A nanobody against a Streptomyces CATRA-associated small protein

Our starting design was a nanobody, modelled against a mostly helical surface of a CATRA-Associated Small Protein domain-containing protein from Streptomyces. Every structure and binding effect here was computed, and none was measured at the bench. Numbering runs sequentially along each chain and follows no antibody scheme.

The target: MNDDRWARAAEDALTVLELLPDMEATPQEWARVEQLLATAVETAADRRDAEALTAAIREVKDLTGAYHGPARLPEQPPQPPGPPVLDRIPKLVQKIGRLLPGSDA

The starting nanobody: QVQLQESGGGLVQAGGSLRLSCAASGTTVSKYFMGWYRQAPGKEREFVATILKLGLTVYADSVKGRFTISRDNAKNTVYLQMNSLKPEDTAVYYCAVIDFSDGALAYWGQGTQVTVSS

Predicted complex (target, then binder):
Amino acid sequence: MNDDRWARAAEDALTVLELLPDMEATPQEWARVEQLLATAVETAADRRDAEALTAAIREVKDLTGAYHGPARLPEQPPQPPGPPVLDRIPKLVQKIGRLLPGSDA
Amino acid sequence: QVQLQESGGGLVQAGGSLRLSCAASGTTVSKYFMGWYRQAPGKEREFVATILKLGLTVYADSVKGRFTISRDNAKNTVYLQMNSLKPEDTAVYYCAVIDFSDGALAYWGQGTQVTVSS
């Protein structure tokens, strides 16, 4: 019944995860992203909870899509993600893309 | 109908190399997740490597730095280059496609045996 919702949520999540290494954000934004990946995204993936995964990924998008206007002197300039985010991506990709028992070939 | 055909397996000495191929039909390799899994006797099937739609590659820790997944869209084929092979890499290697537009349904090949002798 809800396989279509999970499939859509999973595809969106994997697309966002694929793009993260190429994005730039402030260190504070990356710290928040790491927390979301470690908690909300991982839990939603473990439970295959489409609604929770969609909500968590929306928050990741909002953080990495934030405008950093040129009129403000940044305390810390935007930068690519560091190891705490990068190291979580492969595990989450594996978890979200993991085949359930009984999947057909 | 999606069909996957693996090839390139065989017997190889430790330290050697093999290149596995997975030719797909009934789907386009650049449109879906494609990846490699393996299963050793008496063990669960485990993830090896995947290549995502935009080209990001992901590897299991046990193979990182030794294996490389790649894709040739013109040939509709995904490859697994396996270098510095160890006896622990002995397994049946399966190609898989995950179609998230069809309820996250997975399609598997029949598998190709890789045997690494010491």

The binder's CDR2 gathered around the target's E18, with backbone hydrogen bonds from L54, G55 and L56, while K53 made a salt bridge to the target's E11. In CDR3, F100 lay along the target's A7, A10, E11 and L14. The binder's I98, A106 and W108 surrounded the target's L99. Each variant was built on the best design so far, which we'll call the template, and compared with it.

We began with V to P at position 58 of the binder, in CDR2, where the valine packed against the target's P90 and V93. The mutation was predicted to reduce affinity sharply. No reliable binding arrangement emerged. Proline restricts the backbone and lacks an amide hydrogen, so it may have distorted this stretch while removing the valine's fit.

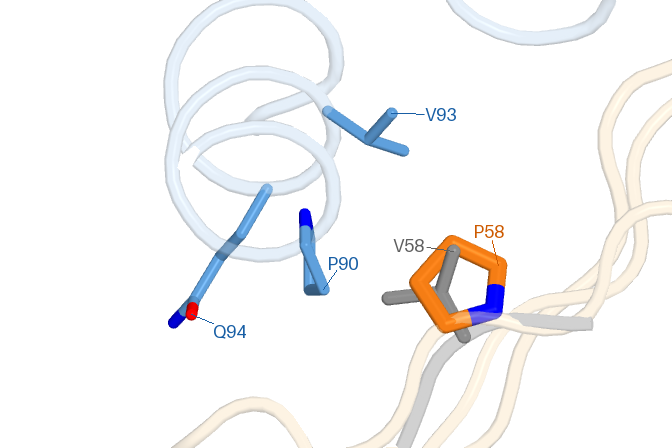
V to P at position 58 near the target's P90, V93 and Q94, with the old side chain gray, the new one orange and target residues blue. Only one of the repeated predictions is pictured each time, with dashes for its possible hydrogen bonds; the text follows the consensus of the predictions, so the two can differ.

Next door came Y to F at position 59, where the tyrosine only grazed the target's Q94. The prediction placed this variant level with the template, which stayed. The phenylalanine grazed Q94 too, although the binder shifted and its framework Y37 met the target's L99. The hydroxyl apparently contributed little.

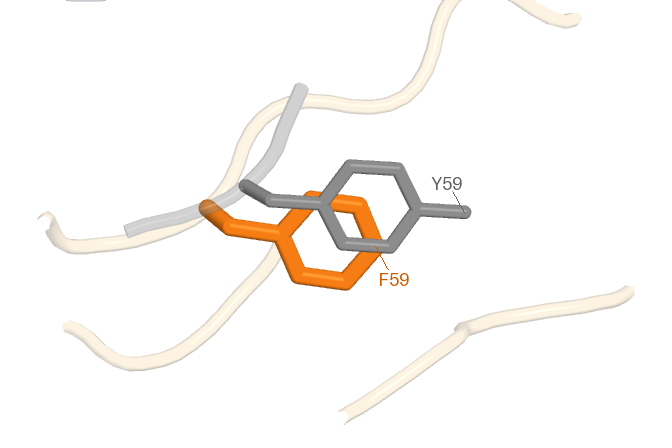
Y to F at position 59, with no target residue close enough to be drawn.

Then we had G to S at position 55, whose backbone hydrogen-bonded to the target's E18. Probably, this left the binder holding on just as tightly, and the template stood. Serine kept the bond, as one might expect of a main-chain contact. Elsewhere, the binder's Y37 and A104 picked up the target's L99 and A7, respectively, to no clear benefit.

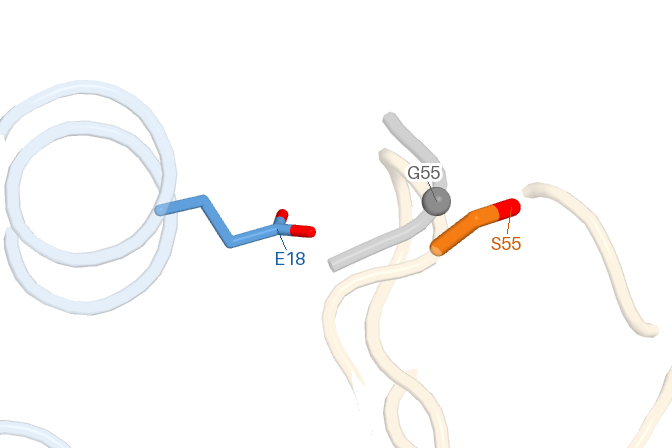
G to S at position 55, beside the target's E18.

We returned to the valine resting on the target's P90 and V93, with V to G at position 58. This one was dropped, with far worse predicted binding. The model could not place the binder with confidence. Glycine loosens a backbone whereas proline stiffens it, so the simplest shared explanation was the loss of valine's branched, nonpolar side chain.

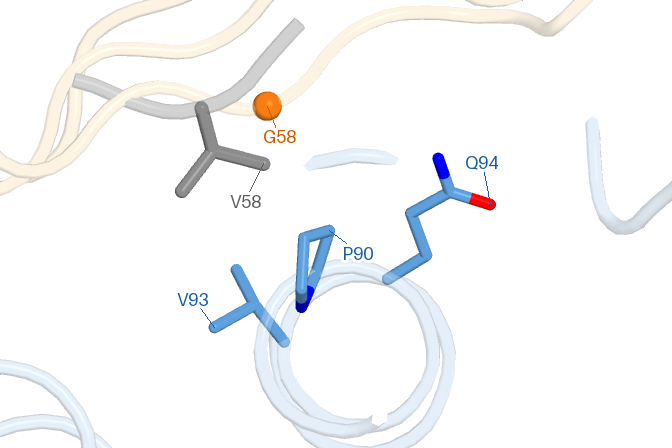
V to G at position 58, with the target's P90, V93 and Q94.

Also in CDR2 was L to V at position 52, where the leucine lay against the target's E18 and V93. With valine installed, the design was predicted to be a far inferior binder. It had no dependable docked position. Valine is still hydrophobic, but it is shorter and branches earlier, so it probably could not reach across the same space.

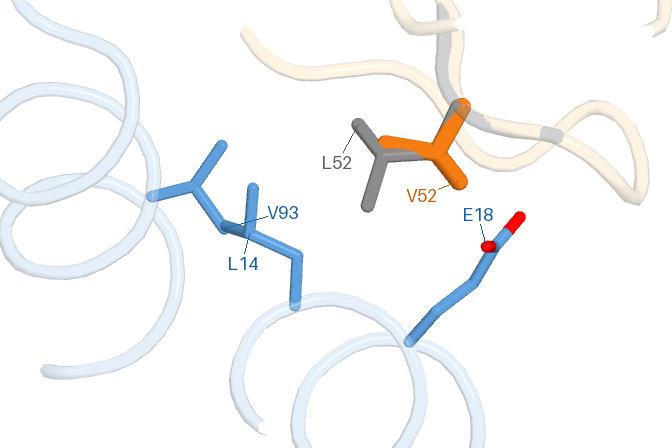
L to V at position 52, laid onto the template's pose by the target's L14, E18 and V93.

The same leucine, between the target's E18 and V93, was replaced in L to H at position 52. Here's what that did in the model: it lowered affinity greatly. Again the placement was uncertain. A flat, polar ring was presumably a poor match for a space that leucine had filled.

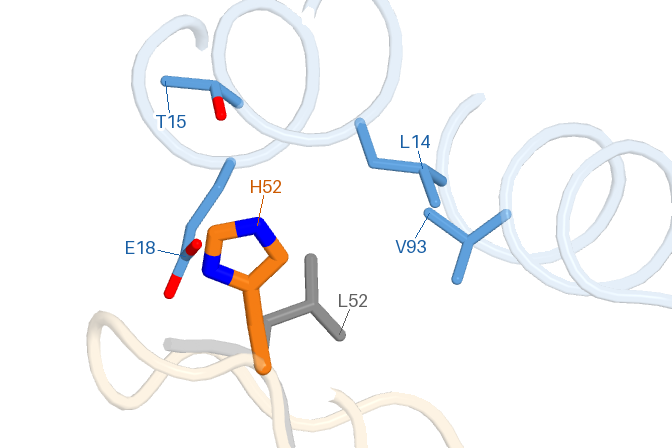
L to H at position 52, laid onto the template's pose by the target's L14, T15, E18 and V93.

Over in CDR3 came G to F at position 103, where the glycine lightly brushed the target's D3, D4 and A7. The change was computed to be affinity-neutral and was not carried forward. The ring packed against D4. There seemed to be room for bulk, but little reward for laying it on a charged residue.

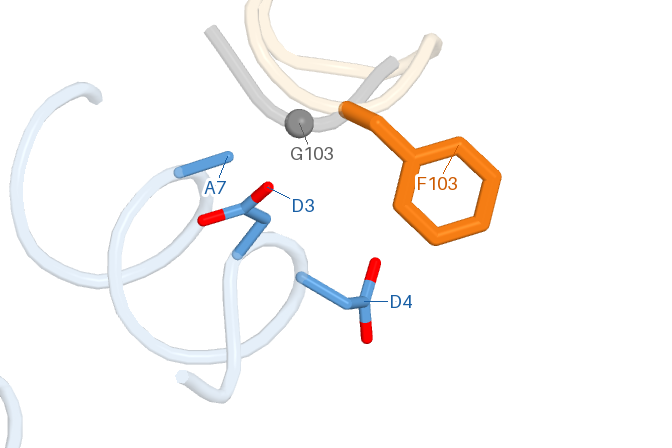
G to F at position 103, near the target's D3, D4 and A7.

Back in CDR2, we had L to P at position 56. That leucine both packed against the target's E18 and hydrogen-bonded to it through the backbone. The prediction put the variant far below the template. No convincing complex formed. Proline cannot donate a backbone hydrogen bond, which likely disrupted the grip on the glutamate, though the lost leucine packing may also have mattered.

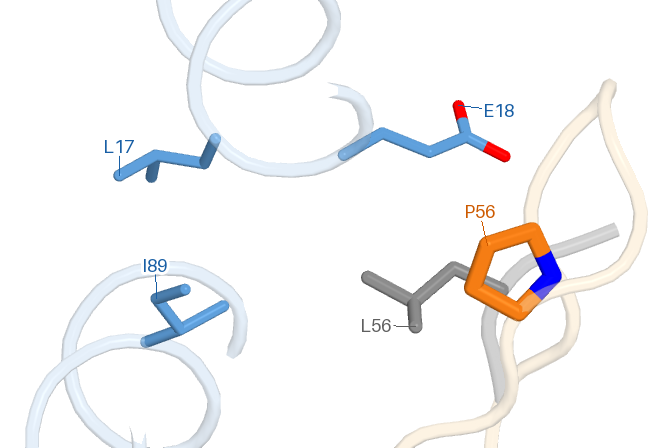
L to P at position 56, laid onto the template's pose by the target's L17, E18 and I89.

Next was L to R at position 105 of the binder's CDR3, where the leucine made only glancing contact with the target's D104. In the model, this left the binder holding the target more tightly, and it became the template. The arginine merely skimmed the target's A105, with no salt bridge. The binder's Y37 and A104 gained packing on the target's L99 and A7, but the neutral serine variant had gained that too, so the contacts did not really explain the improvement.

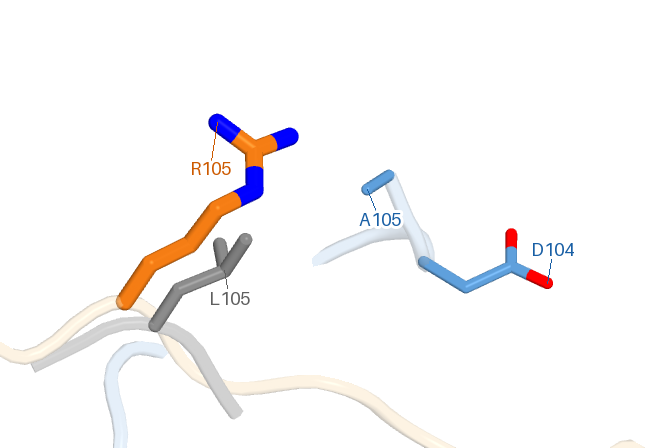
L to R at the binder's position 105, near the target's D104 and A105.

On that template came G to L at position 103, the glycine still just brushing the target's D3, D4 and A7. The predicted verdict was no gain, no loss, so glycine stayed. Leucine rested on D4 as phenylalanine had, again suggesting that nonpolar bulk was merely tolerated here.

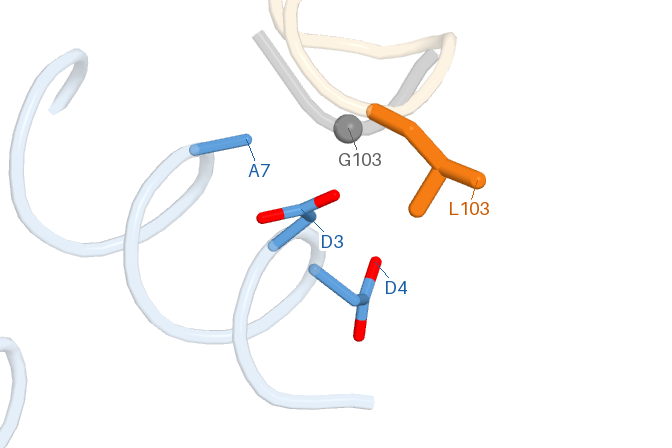
G to L at position 103, with the target's D3, D4 and A7.

L to H at position 52 then came up again, now with the binder's R105 present and the leucine still against the target's E18 and V93. With histidine installed, the design was expected to be a much poorer binder. It again lacked a trustworthy placement, so the gain in CDR3 apparently could not offset the mismatch.

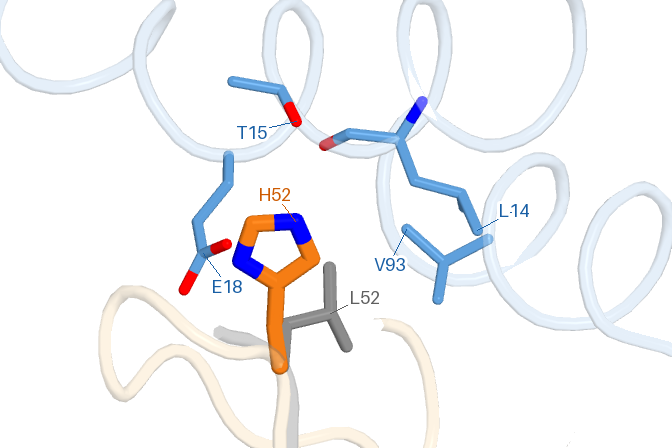
L to H at position 52, laid onto the template's pose near the target's L14, T15, E18 and V93.

One residue along was K to A at position 53. In this template's model, the lysine's contact was a backbone hydrogen bond to the target's E18. What did the mutation do? It lowered predicted affinity. Alanine kept the bond, which pointed to the side chain: lysine had paired with the target's E11 in the starting design, and its charge probably suited this acidic patch.

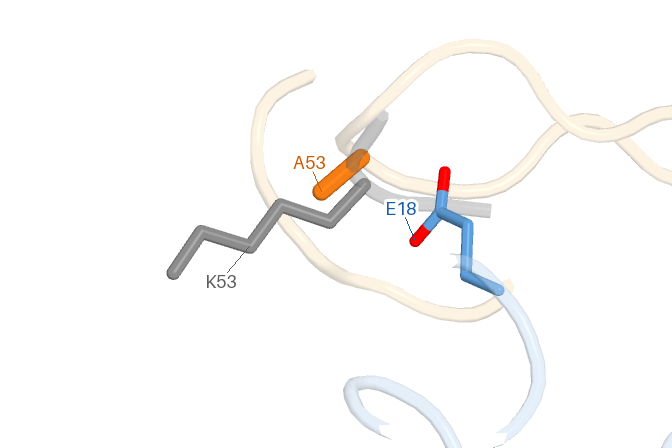
K to A at position 53, beside the target's E18.

Then came G to D at position 103, where the glycine sat at the fringe of the target's D3, D4 and A7. This was predicted to be an affinity-reducing change. The aspartate landed near the like-charged D4 and the binder shifted. Its I98 lost the target's G97 and L99, and its F100 lost A10. Since larger neutral residues had been tolerated, repulsion was the likely cause.

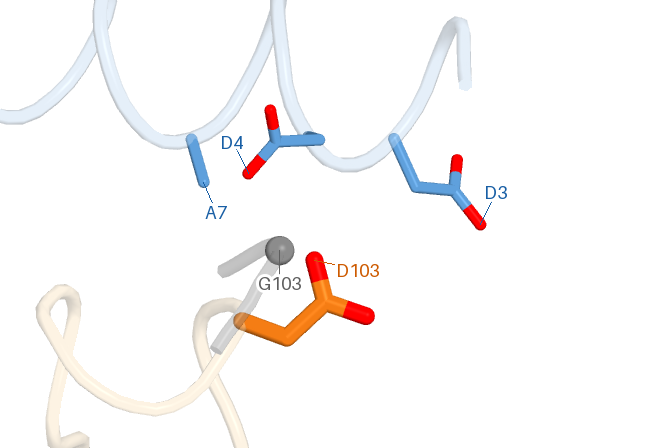
G to D at position 103, by the target's D3, D4 and A7.

We revisited the leucine against the target's E18 and V93 with L to Q at position 52. The calculation placed it far beneath the template. The binder found no well-defined seat. Glutamine has enough reach, but its polar amide probably could not stand in for leucine's nonpolar fork.

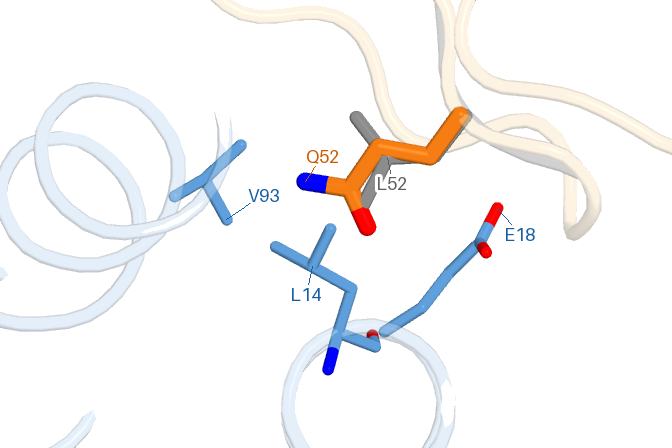
L to Q at position 52, laid onto the template's pose by the target's L14, E18 and V93.

In CDR1 we had F to M at position 33, where the ring packed against the target's L14. Probably, this left the binder gripping more tightly, and it became the template. Methionine contacted the target's G97 instead, which the binder's I98 gave up, and the binder's A106 gained a backbone-to-backbone hydrogen bond with the target's S103. A slimmer, flexible side chain may have let the surfaces settle together.

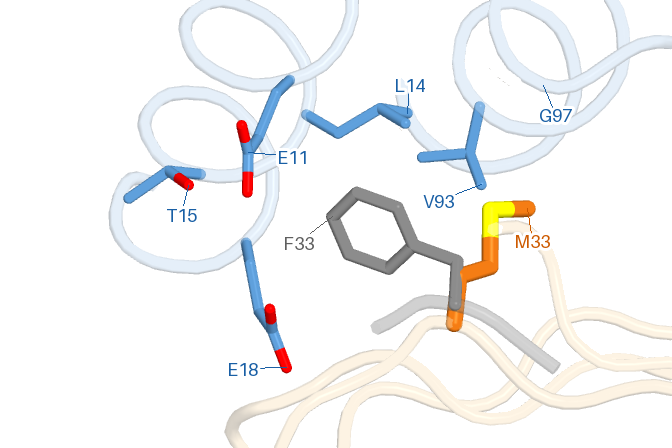
F to M at position 33, among the target's E11, L14, T15, E18, V93 and G97.

Next came K to V at position 53, with the lysine now salt-bridged to the target's E11. We dropped this one, as its predicted binding was worse. Valine only grazed the target's E18, and the bridge was gone. Together with the alanine result, that suggested a need for a long, positive side chain.

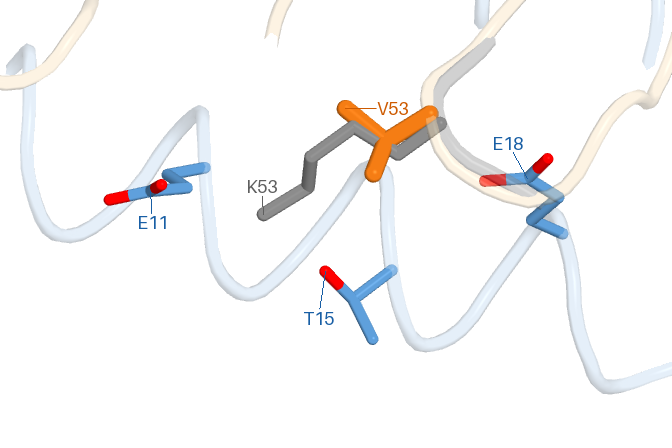
K to V at position 53, near the target's E11, T15 and E18.

In CDR3 came A to I at the binder's position 104, where alanine scarcely reached the target's A7. With isoleucine installed, the design was predicted to be a superior binder, and it became the template. The larger side chain packed against the target's W6 and A7, plausibly covering nonpolar surface that alanine had left open. The binder's G103 gained a backbone hydrogen bond to the target's D4, although its D102 came near that same negative charge and its M33 lost the target's G97.

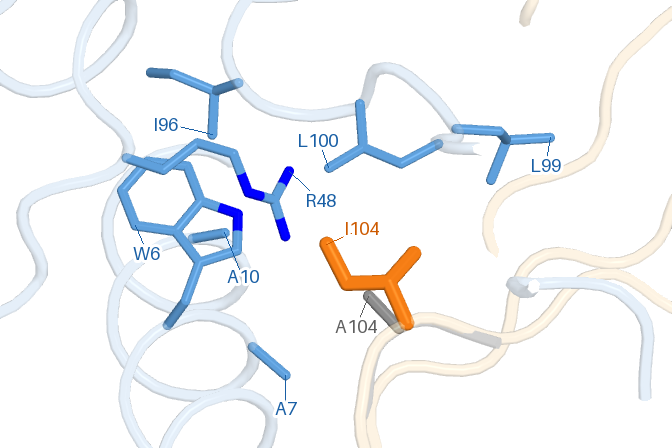
A to I at the binder's position 104, with the target's W6, A7, A10, R48, I96, L99 and L100.

Then we had L to M at position 52, where the leucine now touched the target's L14, E18 and V93. The effect in the model was to lower affinity. Methionine kept those partners, but the binder's F100 lost the target's A10. It did less harm than the other replacements here, perhaps because it kept both reach and nonpolar character while missing leucine's shape.

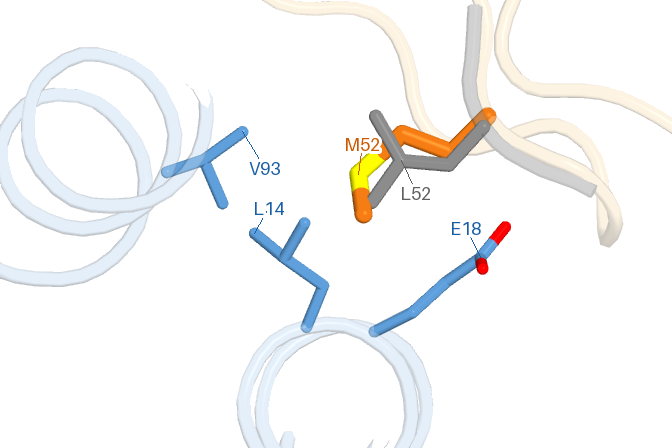
L to M at position 52, against the target's L14, E18 and V93.

The best design therefore carried L to R at position 105, F to M at position 33 and A to I at position 104. It was predicted to bind far better than the start, with a confidently modelled interface.

Its sequence: QVQLQESGGGLVQAGGSLRLSCAASGTTVSKYMMGWYRQAPGKEREFVATILKLGLTVYADSVKGRFTISRDNAKNTVYLQMNSLKPEDTAVYYCAVIDFSDGIRAYWGQGTQVTVSS

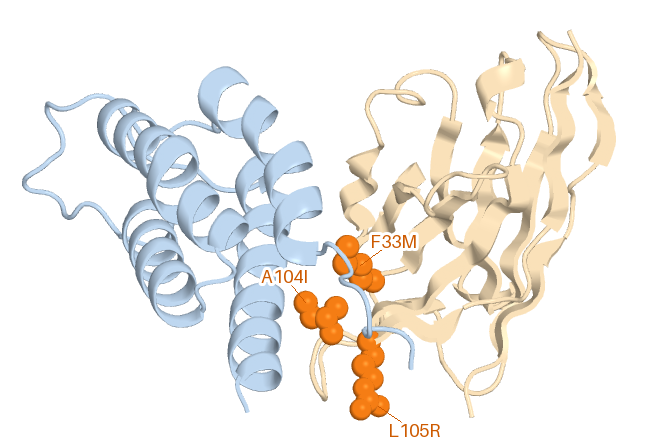
The whole final complex, with the target pale blue, the binder pale orange and side chains that differ from the start as orange spheres.

So what did this target want? The predictions favored a closely fitted CDR2: leucine at 52 against the target's L14, E18 and V93, valine at 58 on its P90 and V93, and lysine at 53 facing its E11. The binder's backbone from 54 to 56 held the target's E18. The binder's F100 and its cluster around the target's L99 also remained in the final interface, but were never mutated.

The predictions also favored isoleucine at the binder's 104, reaching the target's W6 and A7, flexible methionine over phenylalanine at 33, and, for unclear reasons, arginine over leucine at 105. Serine at 55, phenylalanine at 59 and nonpolar bulk at 103 made little difference. They argued against proline at 56 or 58, glycine at 58, shorter, polar or unbranched replacements at 52, losing the charge at 53, and an acid at 103 beside the target's D4.